# In Silico Affinity Maturation of a Nanobody, Substitution by Substitution

The target is the C-terminal domain of the RNA polymerase alpha subunit from Caballeronia.

Target sequence: MTSEKRNYARPTRASLHLSKRVCTALDRAGLRTVDQIVTRSPRALLRSAGLGHRSVLEIEVALALFGLTLSSTEDEPNEQDR

Starting nanobody, numbered sequentially from its first residue, as is the target: QVQLQESGGGLVQAGGSLRLSCAASGNISSIIVTGWYRQAPGKEREFVASIPRSGITGYADSVKGRFTISRDNAKNTVYLQMNSLKPEDTAVYYCAVFQRRYYLFPGLSIYWGQGTQVTVSS

Predicted complex (target, then binder):
Amino acid sequence: MTSEKRNYARPTRASLHLSKRVCTALDRAGLRTVDQIVTRSPRALLRSAGLGHRSVLEIEVALALFGLTLSSTEDEPNEQDR
Amino acid sequence: QVQLQESGGGLVQAGGSLRLSCAASGNISSIIVTGWYRQAPGKEREFVASIPRSGITGYADSVKGRFTISRDNAKNTVYLQMNSLKPEDTAVYYCAVFQRRYYLFPGLSIYWGQGTQVTVSS
């Protein structure tokens, strides 16, 4: 039975080097960690205060540099999300 | 639209090396990030390495110091040099590109390669 770790640490939000304006908006939305940010879809972020199209793209590019993407859905699918 | 062709996988002894290639064609000017991912049997696909159009490359902790991602812009090809391979590196390796949509919507599109098998025997 292999003992390779099942999870690996995500980069910190600070490691994304996001602009201060984007970081302020993320703080306002309660999205202080990368784990929290990746639970949101691009559309959900657009509906958050202070995040426009440029800000969401900035977040997406920064995440992509670490091989991460935003969620494809707003909800966390448990099984059959209807 | 972009098309990806992966190559370079194979069987190798532990401690050995392989170089994977991901050649891109088609609408390549909109590619923002190219990355390598892998999926072992019974496990979820995981990030390995990424290279942006400009900026700093990224690596998963499990491969830092052993793998190197690079790009040849003249050939529109991204490489993954894998050294000091371990049996734990055995997986199907996928190239993926993150591409800006031509239309100004939020969201990057991801296009995946077909995958290439890497098998590291002990």

All structures and changes in binding described here were computed; none was measured.

## Trial 1: Pro52 to Gln and Pro106 to Met

With these two substitutions, the nanobody was predicted to bind about as well as the baseline, which stayed as it was. In the baseline, Pro52 in CDR2 rested against the target's Leu65, and Pro106 in CDR3 sat against the target's Pro42 and Leu46. The model could not place either new side chain with confidence, so the contacts do not explain the result. Met106 did at least keep an apolar side chain near apolar neighbors.

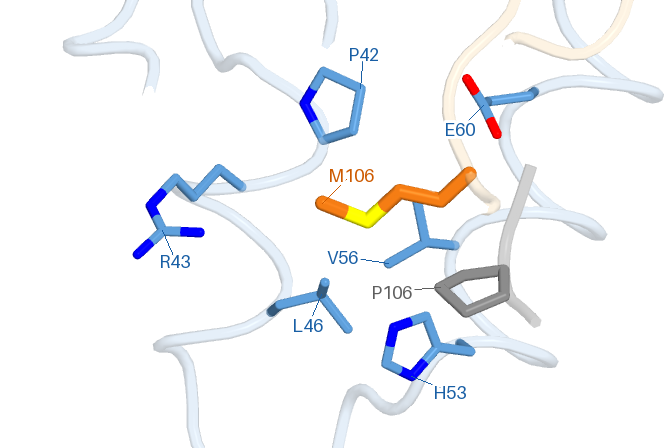
Pro106 to Met, with the old side chain in gray, the new one in orange and target residues, including Pro42 and Leu46, in blue. These views use one predicted model apiece and draw its polar contacts as dashes; the text goes by what most predictions agree on, which may be fewer bonds.

## Trial 2: Leu104 to Met and Leu108 to Thr

This pair was predicted to bind worse, and the baseline was kept. Leu104, in CDR3, had no lasting contact with the target. Leu108, also in CDR3, did more: its backbone hydrogen-bonded to the target's Glu60, and the residue lay against Glu60 as well. Neither replacement settled into a reliable position. Threonine is smaller and more polar than leucine, which may have cost apolar contact at position 108, though the two substitutions were not separated.

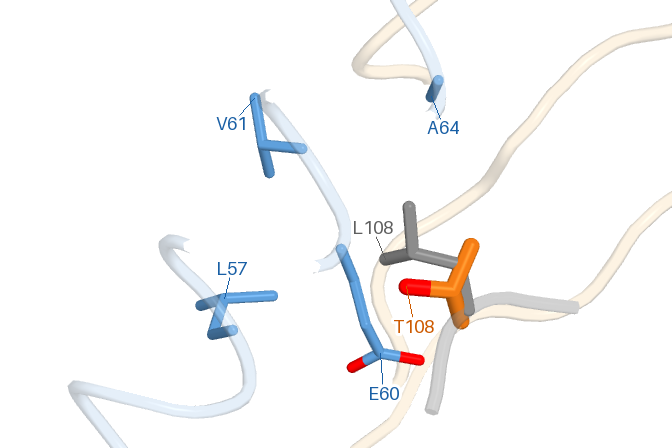
Leu108 to Thr, laid onto the earlier design's pose, near the target's Leu57, Glu60, Val61 and Ala64.

## Trial 3: Gly58 to Asp and Phe98 to Met

The double variant was expected to hurt binding, so the baseline did not change. Gly58 in CDR2 only grazed the target's Leu65, while Phe98 in CDR3 lay against the target's Ala64 and Thr69. The modelled positions of both new residues were uncertain. One plausible reason is that aspartate brings a charge close to apolar Leu65 while methionine gives up an aromatic ring, but the trial cannot say which mattered more.

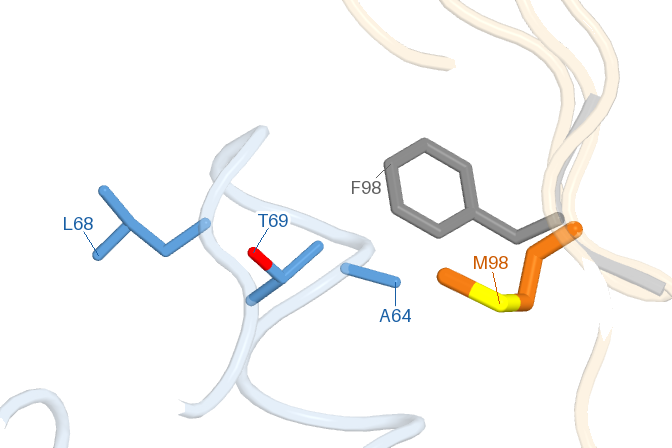
Phe98 to Met, laid onto the earlier design's pose, near the target's Ala64, Leu68 and Thr69.

## Trial 4: Gly107 to Phe

This single substitution was predicted to make little difference, and the baseline stood. Gly107, in CDR3, had offered a backbone hydrogen bond to the target's Glu60. Phe107 lost that bond but rested against the target's Leu46, His53 and Val56. The pose moved too: the binder's Phe105 gained contact with Leu46 as Pro106 gave it up. New apolar contact may have roughly paid for the lost hydrogen bond.

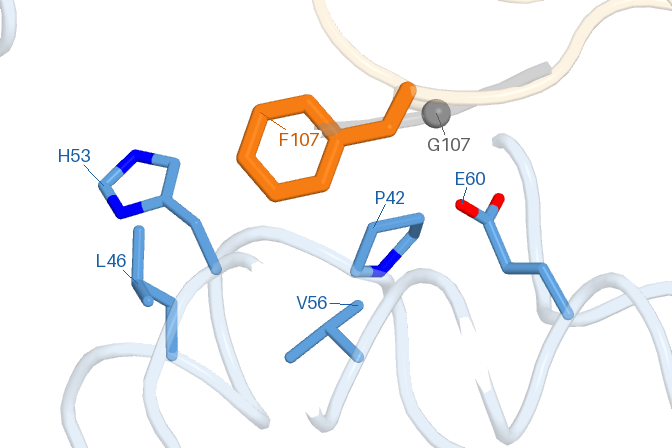
Gly107 to Phe, near the target's Pro42, Leu46, His53, Val56 and Glu60.

## Trial 5: Gly58 to Ala and Phe98 to Tyr

Predicted binding was again about level with the baseline, which was retained. Ala58 made firmer contact with the target's Leu65 than Gly58 had. Tyr98 kept the contacts of Phe98 with the target's Ala64 and Thr69, although the pose shifted. Tyrosine preserves the aromatic ring, which may be why this change at position 98 was tolerated.

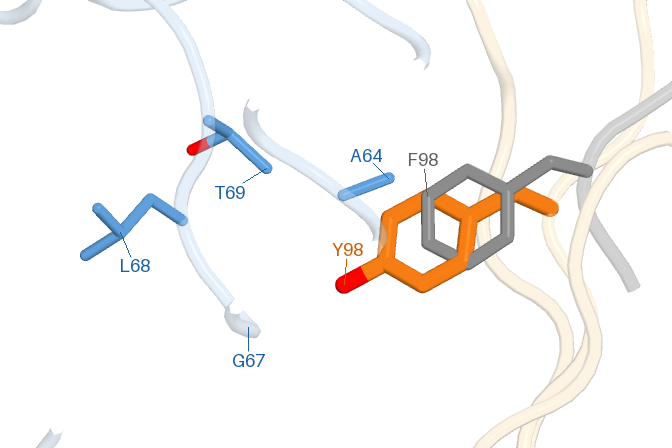
Phe98 to Tyr, near the target's Ala64, Gly67, Leu68 and Thr69.

## Trial 6: Phe98 to Met and Leu104 to Tyr

Together these substitutions were predicted to bind worse, leaving the baseline in place. Phe98 again gave up a well-defined position against the target's Ala64 and Thr69 for a methionine that the model could not place securely. Leu104 had no steady contact to lose, and Tyr104 gained none that could be trusted. Loss of the aromatic ring at position 98 is a reasonable suspect, but Tyr104 may have contributed.

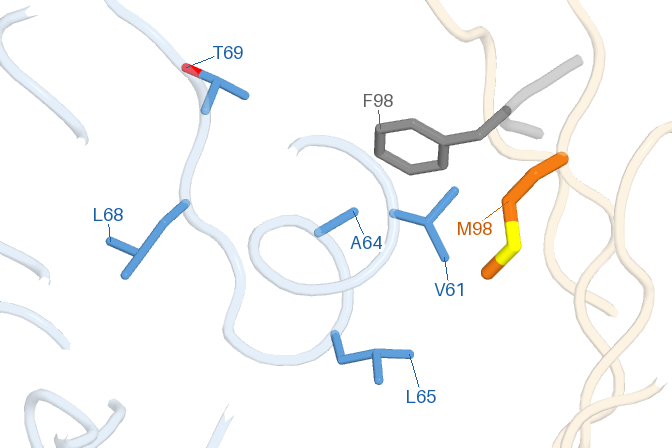
Phe98 to Met, near the target's Val61, Ala64, Leu65, Leu68 and Thr69.

## Trial 7: Ile56 to Arg and Gln99 to Lys

This pair was predicted to bind better, and both substitutions were carried into a new baseline. The direct contacts explain little of it. In CDR2, Arg56 brushed the target's Leu65 no more firmly than Ile56 had, and in CDR3 neither Gln99 nor Lys99 held a steady contact. The pose did shift, bringing the binder's Phe105 against the target's His53. Credit belongs to the pair, since neither change was tried alone.

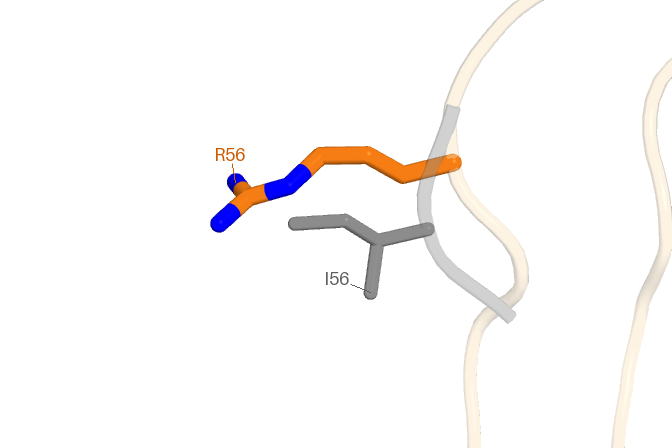
Ile56 to Arg, with no target residue close enough to be drawn.

## Trial 8: Val33 to Lys and Ser109 to His

Here the prediction was much worse binding, and the baseline from Trial 7 was kept. Val33, in CDR1, lay against the target's Ala64 and Leu65; Ser109, in CDR3, had no steady contact. Neither replacement could be positioned with confidence. Lysine puts a positive charge where a small apolar side chain had met apolar residues, a likely reason for the loss, though His109 came with it.

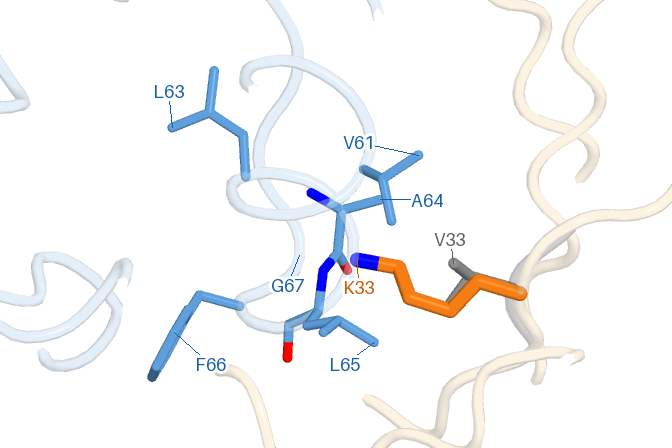
Val33 to Lys, laid onto the earlier design's pose, near target residues including Val61, Ala64 and Leu65.

## Trial 9: Ile32 to Phe and Pro52 to Ala

The two substitutions were predicted to bind far better, and both entered the new baseline. In CDR1, Ile32 had only skimmed the target's Val61, whereas Phe32 rested against the target's Leu57. In CDR2, Ala52 kept Pro52's contact with Leu65.

The pose also moved. Val33 exchanged Leu65 for Val61, Phe47 in the framework reached Gly67, and the side chain of Arg56 hydrogen-bonded to the backbone of the target's Ser15. In return, Phe98 lost Gly67 and Phe105 lost His53. The larger apolar surface of Phe32 may have helped, but the trial does not divide the gain between the two changes.

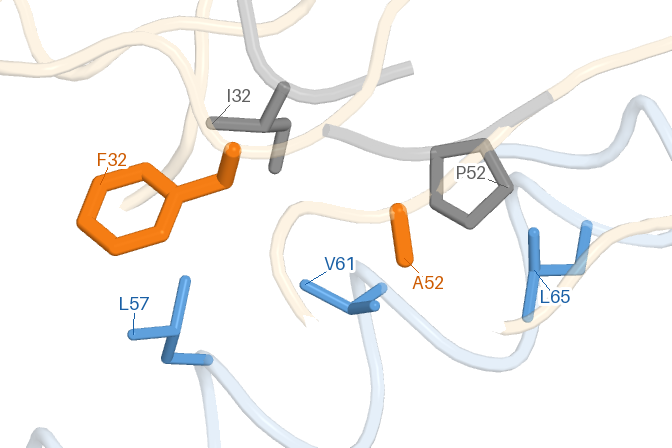
Ile32 to Phe and Pro52 to Ala, near the target's Leu57, Val61 and Leu65.

## Trial 10: Gly107 to Asn

Alone, this substitution was expected to hurt, and the baseline was unchanged. Gly107 now only grazed the target's Pro42 and Glu60. Asn107 appeared to do more, resting against Pro42 while its backbone hydrogen-bonded to Glu60. Elsewhere, Phe32 gained the target's Val61 and Pro106 gained Val56. The contacts therefore do not explain the poorer prediction; at most, a polar side chain may suit this spot badly.

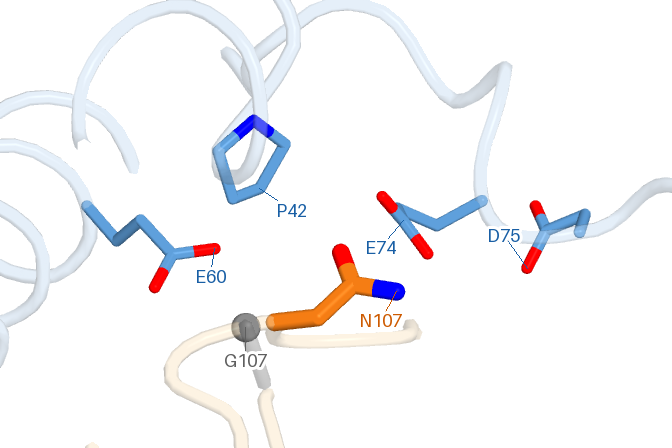
Gly107 to Asn, near the target's Pro42, Glu60, Glu74 and Asp75.

## Trial 11: Arg56 to Leu and Tyr59 to Trp

The pair was predicted to bind worse than the baseline, which remained. The side chain of Arg56 had hydrogen-bonded to the backbone of the target's Ser15 and Leu16, with further contact to His17 and Leu65. Leu56 kept only Leu65. Tyr59, also in CDR2, had touched Leu65 lightly, and Trp59 lost even that. The pose shifted, with Phe32 gaining Val61 and Phe47 losing Leu65. A leucine side chain cannot form hydrogen bonds, which probably explains part of the loss.

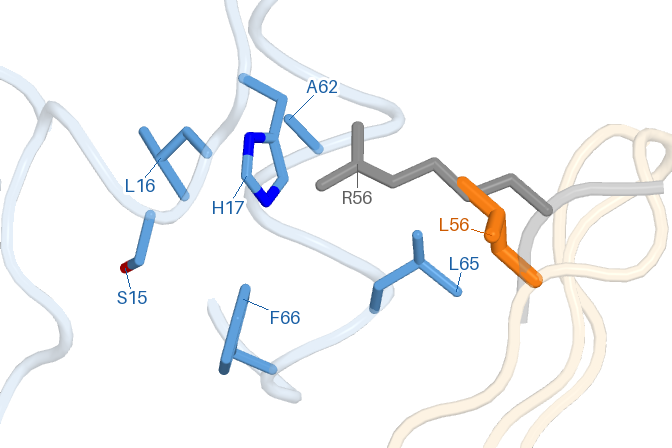
Arg56 to Leu, near target residues including Ser15, Leu16, His17 and Leu65.

## Trial 12: Ala52 to Asn and Pro106 to Ser

Predicted binding fell with this pair, and the baseline was retained. Asn52 still rested against the target's Leu65, as Ala52 had. Pro106 had sat against the target's Pro42, Arg43 and Leu46, but Ser106 only skimmed Pro42 and Glu60. Arg56 lost its hydrogen bond to the backbone of Leu16, while Phe32 and Leu108 both gained Val61. Serine's small, polar side chain may have supplied too little apolar contact, although Asn52 could share the blame.

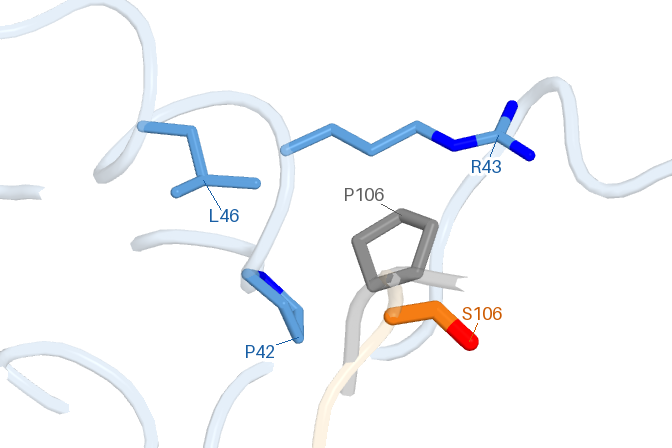
Pro106 to Ser, near the target's Pro42, Arg43 and Leu46.

## Trial 13: Phe105 to Leu and Gly107 to Thr

These CDR3 substitutions were together predicted to bind worse, so neither was carried forward. Phe105 had no steady contact in this baseline, yet Leu105 met the target's Arg43. Thr107 pressed more firmly on Pro42 than Gly107 had. The pose shifted: Phe32 gained Val61, and Phe47 lost Leu65. With contacts both won and lost, the cause is unclear, and the pair alone does not show which substitution was responsible.

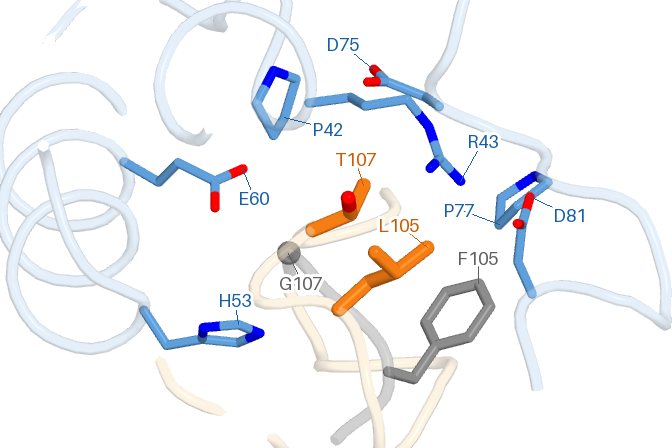
Phe105 to Leu and Gly107 to Thr, near target residues including Pro42, Arg43 and Glu60.

## Trial 14: Phe98 to Val and Leu108 to His

This combination was predicted to bind far worse, and the baseline held. Phe98 had lain against the target's Ala64 and Thr69. Leu108 had touched Leu57 and Glu60, with its backbone hydrogen-bonded to Glu60. The model gave no reliable placement for either replacement. Valine is smaller and lacks an aromatic ring, and histidine is more polar than leucine; either change, or both, could underlie the large predicted loss.

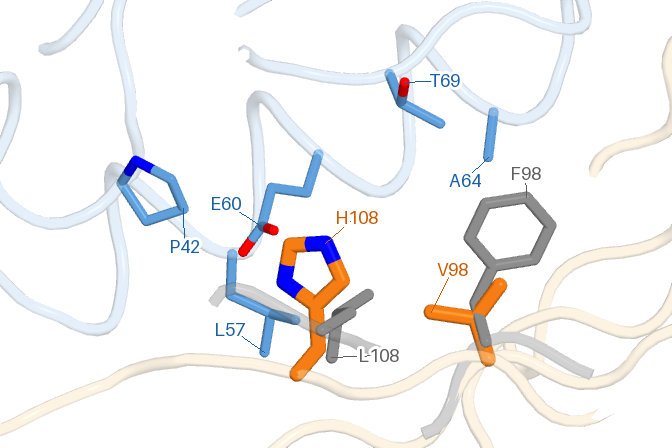
Phe98 to Val and Leu108 to His, laid onto the earlier design's pose, near target residues including Leu57, Glu60, Ala64 and Thr69.

## Trial 15: Arg100 to Val and Pro106 to Arg

A large drop in binding was predicted here, and the baseline did not move. In CDR3, Arg100 and its replacement Val100 both did no more than brush the target's Leu57. At position 106, proline's contacts with Pro42, Arg43 and Leu46 gave way to an arginine close to the target's own Arg43. Repulsion between these like charges is a likely contributor. Phe32 and Leu108 each gained Val61, evidently without making up the difference.

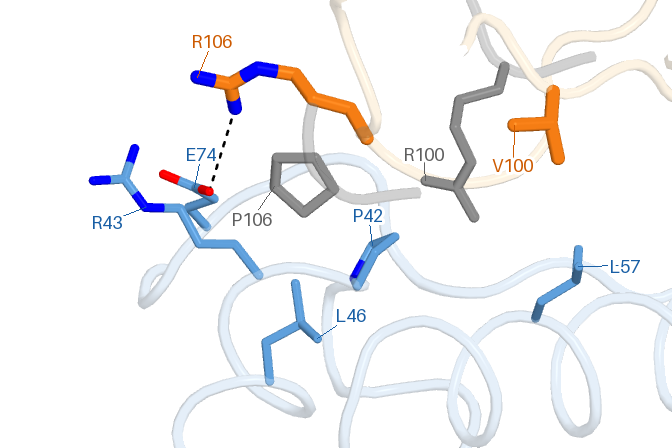
Arg100 to Val and Pro106 to Arg, near target residues including Pro42, Arg43, Leu46 and Leu57.

## Trial 16: Phe105 to Leu

On its own, this substitution was predicted to leave binding about the same, and the baseline was kept. Phe105 had no steady contact, and Leu105 merely skimmed the target's Arg43, though the pose shifted. Exchanging one apolar side chain for another at a lightly used position seems to have cost little. The comparison with Trial 13 is useful: the poorer prediction there points toward Thr107, or toward its combination with Leu105.

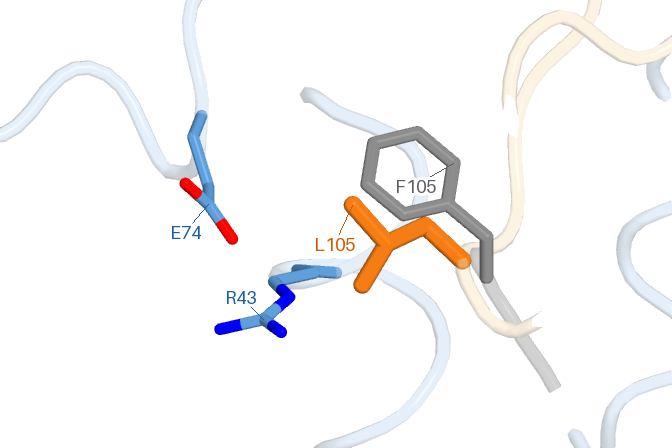
Phe105 to Leu, near the target's Arg43 and Glu74.

## Trial 17: Ala52 to Ser and Phe98 to Ile

The pair was expected to hurt binding badly, and the baseline stayed. Ser52 made only slight contact with the target's Val61 and Leu65, where Ala52 had rested firmly on Leu65. Ile98 kept Ala64 but lost Thr69. Arg56 also lost its hydrogen bond to the backbone of Ser15 and its contact with His17, while Phe32 gained Val61. Isoleucine is apolar but not aromatic, so the missing ring may matter, with Ser52 possibly adding to the loss.

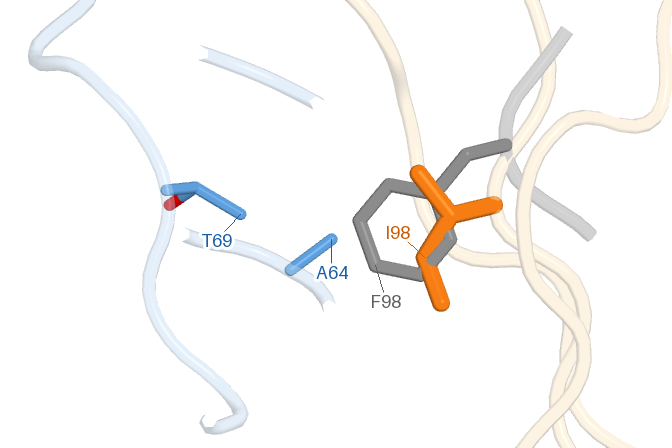
Phe98 to Ile, near the target's Ala64 and Thr69.

## Trial 18: Gly58 to Val

This lone substitution was predicted to bind better, and it joined the baseline. Gly58 had barely reached the target's Leu65, whereas Val58 rested against both Leu65 and Phe66. As the pose shifted, Phe32 gained Val61, Val33 gained Leu65 and Phe98 gained Gly67; Phe47 lost Gly67. A likely reason is that valine offers an apolar side chain to apolar target residues where glycine has none to offer.

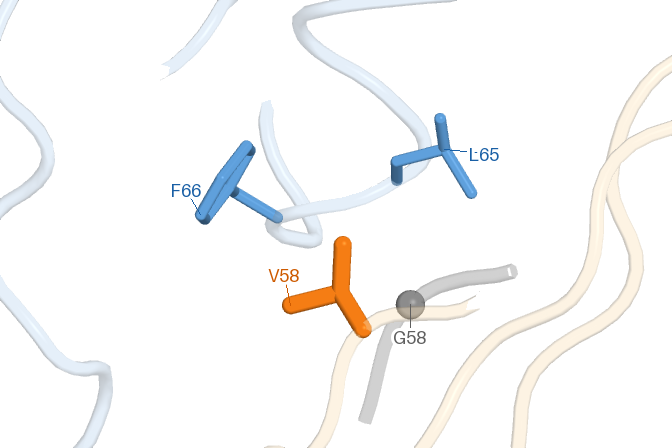
Gly58 to Val, near the target's Leu65 and Phe66.

## Trial 19: Val33 to Tyr and Tyr102 to Ile

Predicted binding was far worse with this pair, and the baseline was kept. Val33 had lain against the target's Val61, Ala64 and Leu65, and Tyr102 in CDR3 against the target's Pro77. Neither new side chain had a dependable modelled position. Tyrosine is much larger and more polar than valine, so it may not suit position 33, but the loss of Tyr102 could also have contributed.

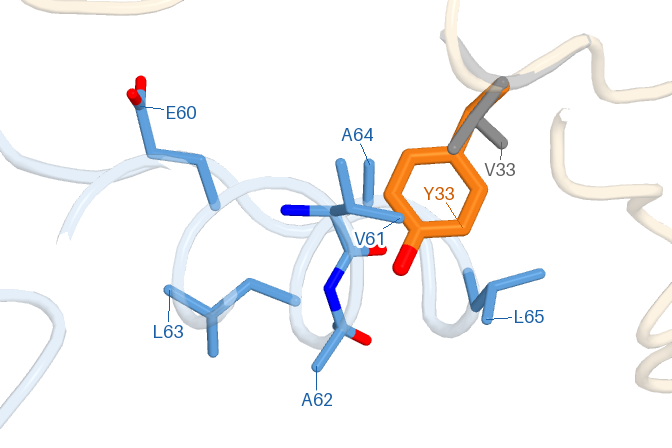
Val33 to Tyr, laid onto the earlier design's pose, near target residues including Val61, Ala64 and Leu65.

## The Best Design

The best design was the baseline left after Trial 18. It carried Ile32 to Phe, Pro52 to Ala, Ile56 to Arg, Gly58 to Val and Gln99 to Lys, and was predicted to bind far better than the starting nanobody.

Final nanobody: QVQLQESGGGLVQAGGSLRLSCAASGNISSIFVTGWYRQAPGKEREFVASIARSGRTVYADSVKGRFTISRDNAKNTVYLQMNSLKPEDTAVYYCAVFKRRYYLFPGLSIYWGQGTQVTVSS

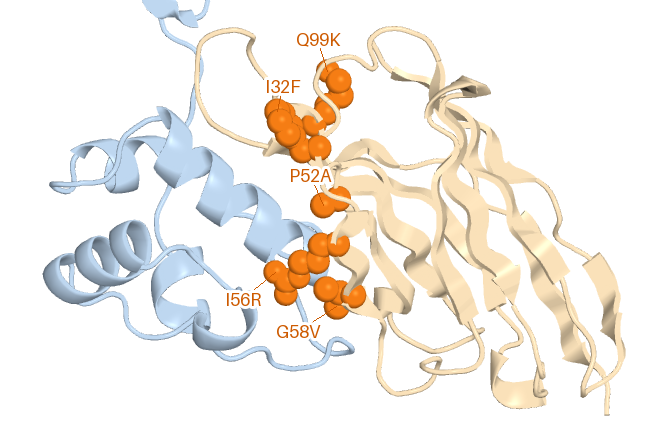
The whole final complex, with the target in pale blue, the binder in pale orange and the side chains that differ from the start as orange spheres.

## What This Target Favors in a Binder

The predictions favor an apolar surface over the target's Leu57, Val61, Ala64, Leu65 and Phe66. Position 58 gives the clearest lesson: valine alone was predicted to help, while alanine and aspartate, each tested with a partner, were level and worse. Phenylalanine at 32 and alanine at 52 arrived together, so their shares of the predicted gain remain unknown. At 52, asparagine and serine appeared only in poorer pairs, but glutamine appeared in a level one, so the case against polar side chains there is tentative. At 33, valine looks best kept; lysine and tyrosine both came in pairs predicted to be far worse.

Position 98 appears to want an aromatic side chain. Tyrosine was tolerated, whereas methionine, valine and isoleucine all featured in losing pairs. Position 56 favors arginine, whose side chain can hydrogen-bond to the backbone of Ser15 and Leu16, although it was never tested apart from a partner.

In CDR3, leucine at 108 and an apolar residue at 106 seem the safer choices. Near Arg43, added positive charge is best avoided. Glycine at 107 also merits keeping: asparagine alone was predicted to hurt, and threonine is suspect, while phenylalanine brought no gain. Tyr102 meets Pro77, but its only replacement was paired with a change at 33, so its importance is unsettled. All of this is guidance from modelling, and whether any of these designs truly binds is unknown.